# Antibody substitutions against a DUF7344 domain-containing protein

A binder at this site must accommodate arginines, carboxylates and histidines lying close together on a largely helical surface, beside a small nonpolar patch. The chemical problem is to pair those charges and cover that patch without burying an unsatisfied polar group. The target is a DUF7344 domain-containing protein from Halobacteriales, and the binder is an antibody Fv.

Target sequence: MGTDRNGADGIPDVLVDTSIDESVFRALSERPRRYALYVLLDRESIETSELADILTGWLYAAGHGMAGLEEHERVRRDLHHVHLPMLVDAGLVECDEAYTVVELSALRVRVLELLQWSRAYERETSRDVRSTTDYRSGEV

Starting Fv: VH: QVQLQQSGAELVRPGTSVKISCKASGYPQGSFYIGWVKQRPGHGLEWIGDIWLSDGTANYNEKFKGKATLTADTSSSTAYMQLSSLTSEDSAVYFCATIHAGKIYWGQGTTLTVSS VL: DIQMTQSSSSFSVSLGDRTTITCKASEDIRNYLAWFQQKPGNAPRLLISGFIGRHTGVPSRFSGSGSGKDYTLSITSLQTEDVATYYCQQFYGTVFTFGGGTKLEIK

All structures and binding effects are computational predictions, with no experimental measurement behind them. Numbering is sequential along each chain, and binder residues are labelled heavy or light. Each step modifies the parent sequence, the best design up to that point, which changes only where stated.

## Heavy Y27H and heavy D55E

Predicted binding after heavy Y27H and D55E is far worse than that of the parent sequence. In the parent, heavy Y27 in CDR-H1 rests against target E97, and heavy D55 in CDR-H2 forms a salt bridge with target R76. The variant cannot be placed reliably. Glutamate keeps the charge with a longer reach, but its effect cannot be separated from that of the histidine.

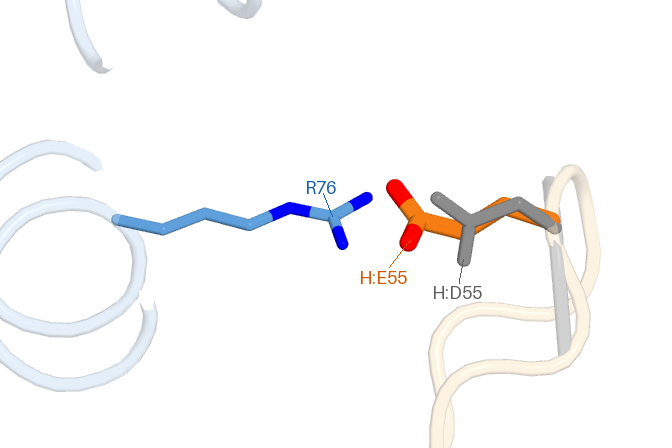
Heavy D55E near target R76, overlaid on the parent's pose, with the old side chain gray, the new one orange and target residues blue. Dashes in these pictures mark polar contacts in a single prediction; the discussion ignores those that don't recur across predictions.

## Heavy D55H

Heavy D55H produces much weaker predicted binding. A mostly neutral ring replaces the carboxylate that pairs with target R76, and no dependable complex emerges. The loss of that salt bridge is a plausible cause.

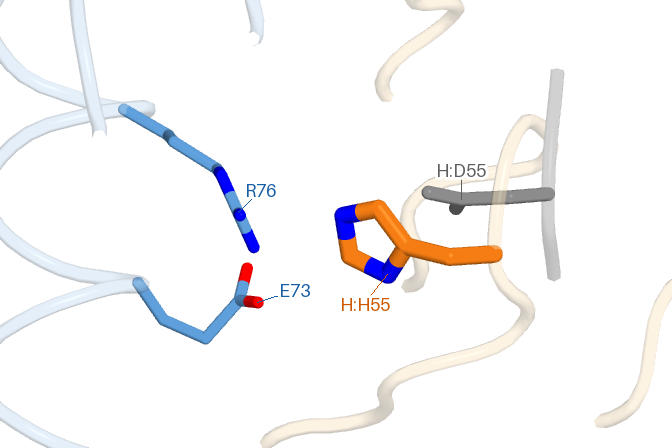
Heavy D55H with target E73 and R76.

## Heavy A101G

The heavy A101G variant is predicted to perform better than the parent sequence. In CDR-H3, the alanine lies against target Y99, whereas the glycine only grazes target P85 and Y99. Reduced contact does not itself explain a gain, although glycine may let the loop settle more comfortably. This variant becomes the parent.

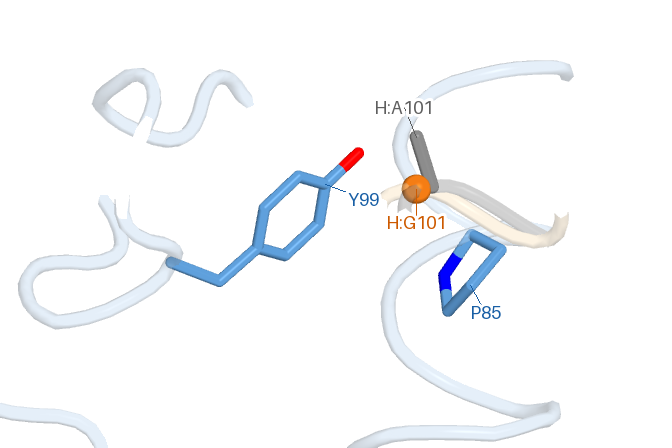
Heavy A101G with target P85 and Y99.

## Heavy Q29F

With heavy Q29F, computed binding falls far below that of the parent sequence. The CDR-H1 glutamine makes only marginal contact with target A98, and the phenylalanine variant has no well-defined placement. So slight an original contact leaves the size of the loss unexplained.

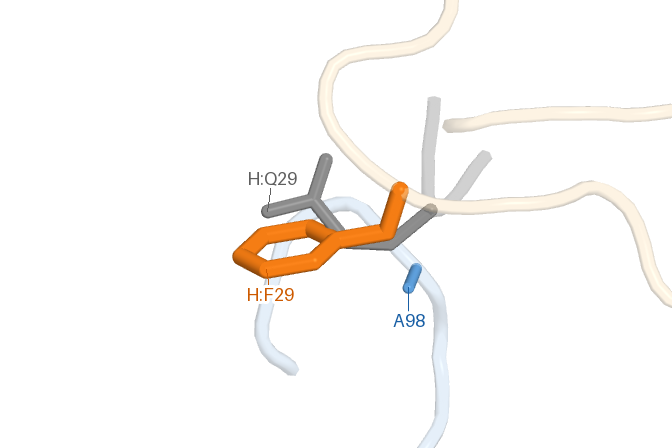
Heavy Q29F near target A98, overlaid on the parent's pose.

## Light Y32H

Light Y32H yields much weaker modelled binding. The CDR-L1 tyrosine covers target V82, while with histidine the binding geometry is uncertain. A smaller, more polar ring may be a poor substitute against this nonpolar side chain.

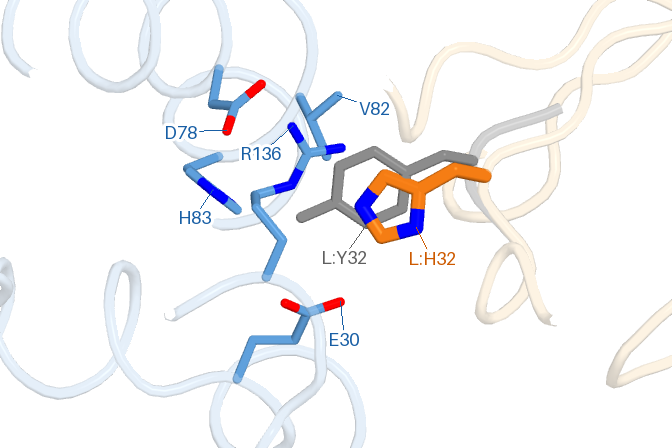
Light Y32H overlaid on the parent's pose, with target E30, D78, V82, H83 and R136.

## Light I52K and light F91D

The variant carrying light I52K and F91D is predicted to perform far worse than the parent sequence. Light I52 in CDR-L2 contacts target P85, and light F91 in CDR-L3 has a backbone hydrogen bond with target R74. The variant finds no reliable orientation. Both substitutions replace a hydrophobic group with a charge, which could be costly to bury, and either could be responsible.

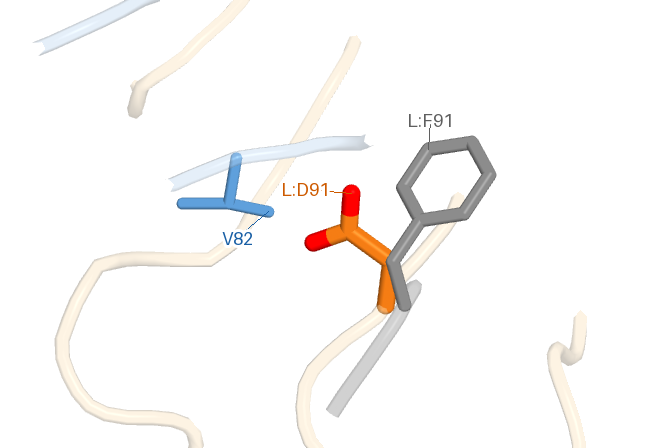
Light F91D near target V82, overlaid on the parent's pose.

## Heavy I99L and light F91L

Predicted binding after heavy I99L and light F91L is better than that of the parent sequence. In CDR-H3, heavy I99 has a backbone hydrogen bond with target H80 and touches target H81; the leucine instead nestles against target H80 and Y99. Light L91 loses the bond to target R74 and only brushes target D78 and V82.

Nearby, heavy G101 gains a backbone-to-backbone hydrogen bond with target E97, and heavy H100 shifts its bond from that residue's backbone to its side chain. Heavy N59 gains contact with target R77, while heavy S54 loses its bond to target R76. A better-seated CDR-H3 may account for the gain, but neither substitution is isolated. Both are carried forward.

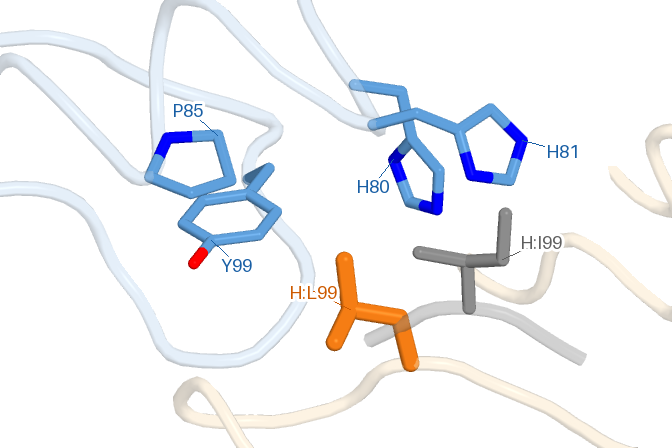
Heavy I99L with target H80, H81, P85 and Y99.

## Light Y32R

Light Y32R produces much weaker computed binding. In the current parent, the tyrosine hydrogen-bonds to target E30 and H83 and lies against both, as well as V82. Arginine keeps the V82 contact and forms salt bridges with target E30 and D78, but loses H83 and approaches the like charge of target R33. As with histidine, the result suggests that tyrosine's shape and hydroxyl are hard to replace.

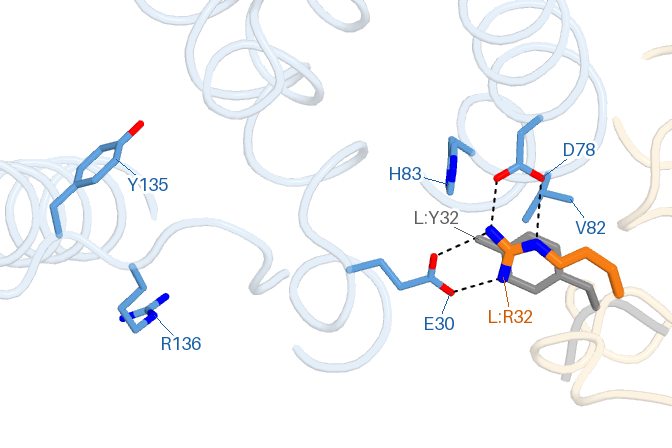
Light Y32R with target E30, D78, V82, H83, Y135 and R136.

## Light R30P and light Y92K

The variant with light R30P and Y92K is expected to perform worse than the parent sequence. Light R30 in CDR-L1 forms a salt bridge with target E30. Light Y92 in CDR-L3 leans on target R136 and bonds through its backbone to target R74 and R136. Neither replacement keeps a persistent contact, so either loss could contribute.

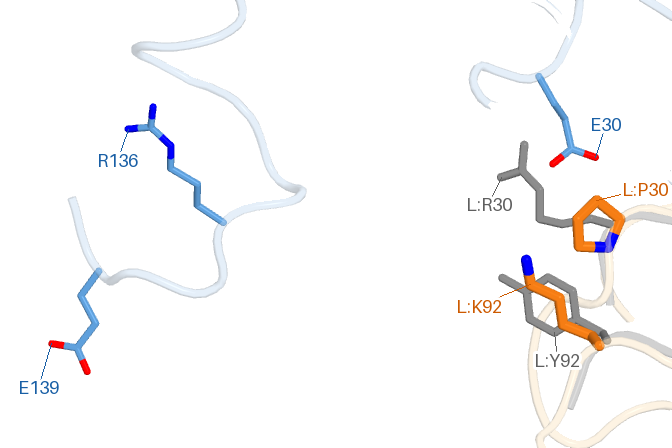
Light Y92K and R30P with target E30, R136 and E139.

## Heavy Y33Q

Modelled binding after heavy Y33Q is worse than that of the parent sequence. The CDR-H1 tyrosine lies against target H80 and H81 and hydrogen-bonds to H81. Glutamine preserves only the hydrogen bond, and heavy L99 also loses contact with target H80 and Y99. The ring therefore seems to supply a fit that a polar bond alone cannot.

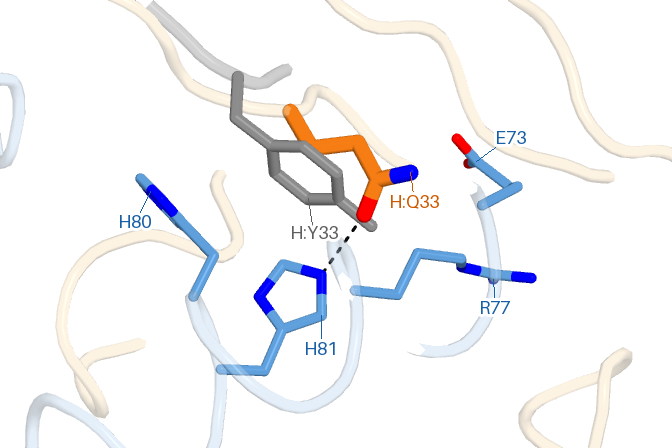
Heavy Y33Q with target E73, R77, H80 and H81.

## Heavy Y33W and heavy N59G

Together, heavy Y33W and N59G give much weaker predicted binding. Heavy Y33 engages target H80 and H81, while heavy N59 in CDR-H2 hydrogen-bonds to target E73 and touches R77. No trustworthy arrangement results. Tryptophan may crowd the histidines and glycine removes the bonding amide, but the two effects are confounded.

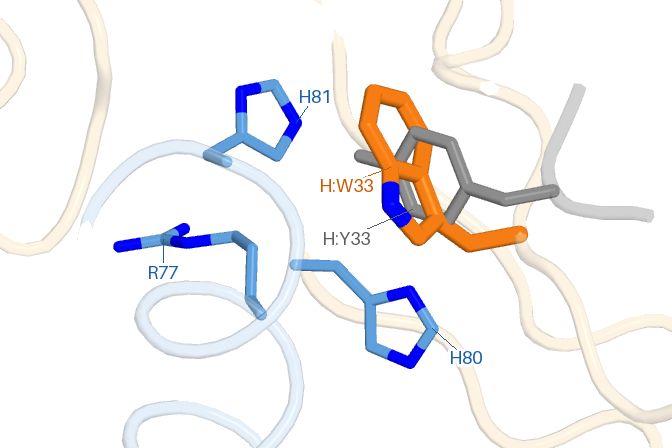
Heavy Y33W with target R77, H80 and H81.

## Heavy W52Q and heavy N59E

The variant bearing heavy W52Q and N59E is predicted to perform far worse than the parent sequence. Both original CDR-H2 residues hydrogen-bond to target E73, and the tryptophan also spans target R76, R77 and H80. The variant's position is unresolved. Loss of the broad indole surface, repulsion between heavy E59 and target E73, or both may be responsible.

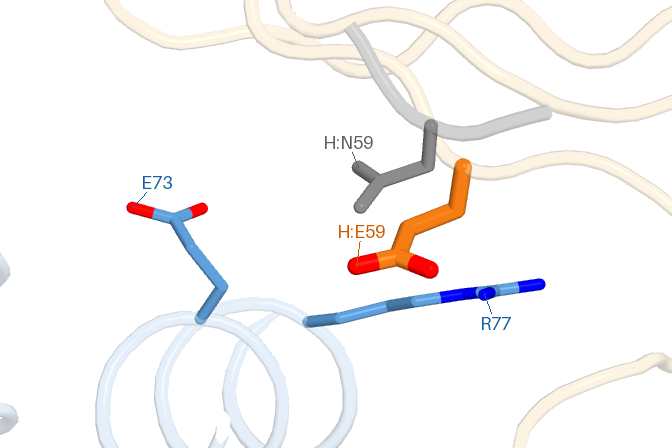
Heavy N59E with target E73 and R77.

## Heavy L99I and light F51V

Computed binding after heavy L99I and light F51V is far worse than that of the parent sequence. Heavy L99 contacts target H80 and Y99, and light F51 in CDR-L2 covers target V82 and M86. The variant lacks a dependable binding mode. Isoleucine is tolerated in earlier parents, which casts suspicion on the valine.

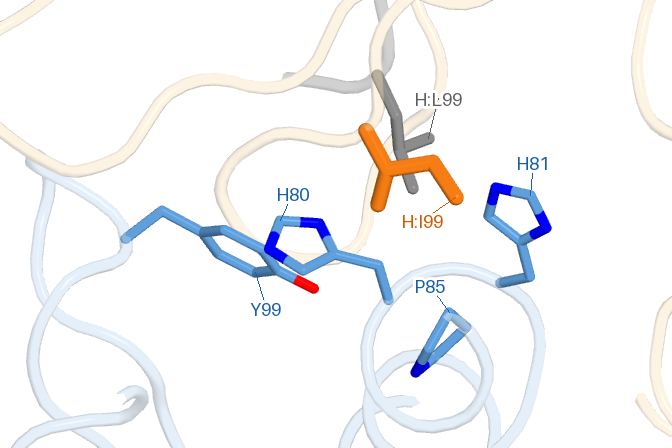
Heavy L99I with target H80, H81, P85 and Y99.

## Light F51V

Light F51V alone produces much weaker predicted binding, again without a reliable placement. It is thus sufficient for a loss like that of the preceding step. Valine is hydrophobic, but probably too short to cover target V82 and M86 as the phenyl ring does.

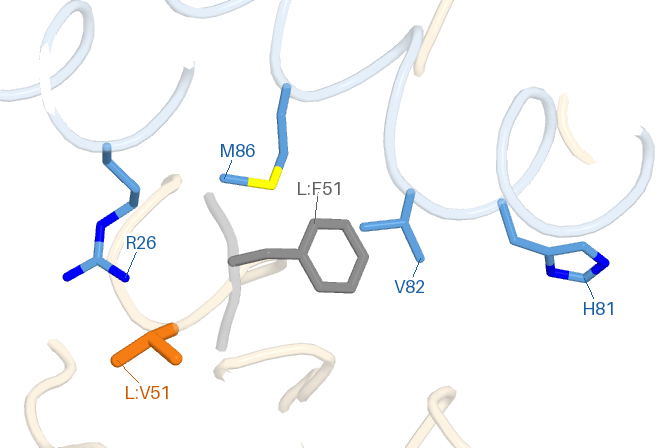
Light F51V with target R26, H81, V82 and M86.

## Light Y32L and light Y92H

The variant combining light Y32L and Y92H is expected to perform far worse than the parent sequence. Leucine retains contact with target V82 but gives up the hydrogen bonds to target E30 and H83. Histidine keeps none of the tyrosine's contacts with target R74 and R136. The result agrees with the other replacements of light Y32, although the blame cannot be apportioned.

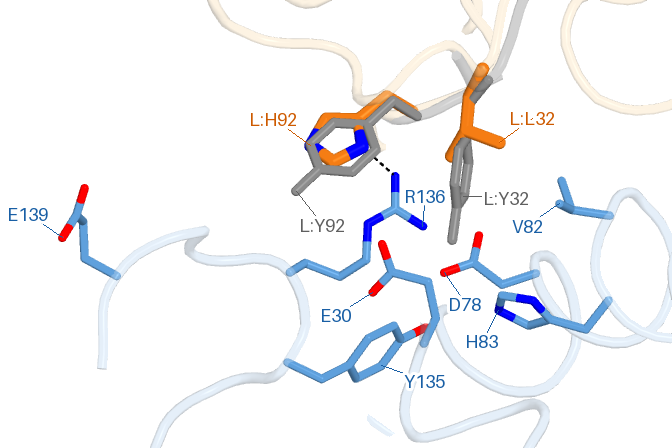
Light Y32L and Y92H with target E30, D78, V82, H83, Y135, R136 and E139.

## What the target asks of a binder

The best design carries heavy I99L, heavy A101G and light F91L. Its interface is confidently modelled, and its predicted binding is far better than that of the starting Fv.

Best design: VH: QVQLQQSGAELVRPGTSVKISCKASGYPQGSFYIGWVKQRPGHGLEWIGDIWLSDGTANYNEKFKGKATLTADTSSSTAYMQLSSLTSEDSAVYFCATLHGGKIYWGQGTTLTVSS VL: DIQMTQSSSSFSVSLGDRTTITCKASEDIRNYLAWFQQKPGNAPRLLISGFIGRHTGVPSRFSGSGSGKDYTLSITSLQTEDVATYYCQQLYGTVFTFGGGTKLEIK

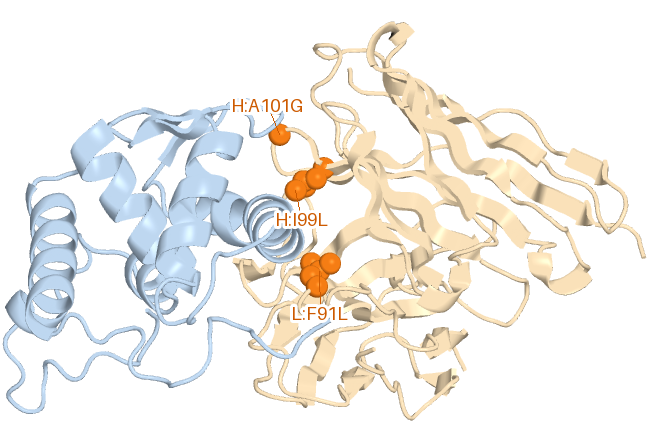
The final complex, with the target pale blue, the binder pale orange and side chains that differ from the start as orange spheres.

The predictions favor aromatic residues at the core: tyrosine at light 32 for target E30, V82 and H83, phenylalanine at light 51 for target V82 and M86, and tyrosine at heavy 33 for target H80 and H81. They also favor aspartate at heavy 55 opposite target R76, glycine at heavy 101 beside target E97, and the leucines at heavy 99 and light 91 as a pair.

Evidence from paired substitutions, which is less direct, supports keeping heavy W52 and N59 around target E73 and R77, light R30 opposite target E30, light Y92 against target R136, and nonpolar light I52 over target P85. The computed results argue against shrinking the core rings, placing phenylalanine at heavy 29, and introducing charge at hydrophobic positions, even where new salt bridges can form.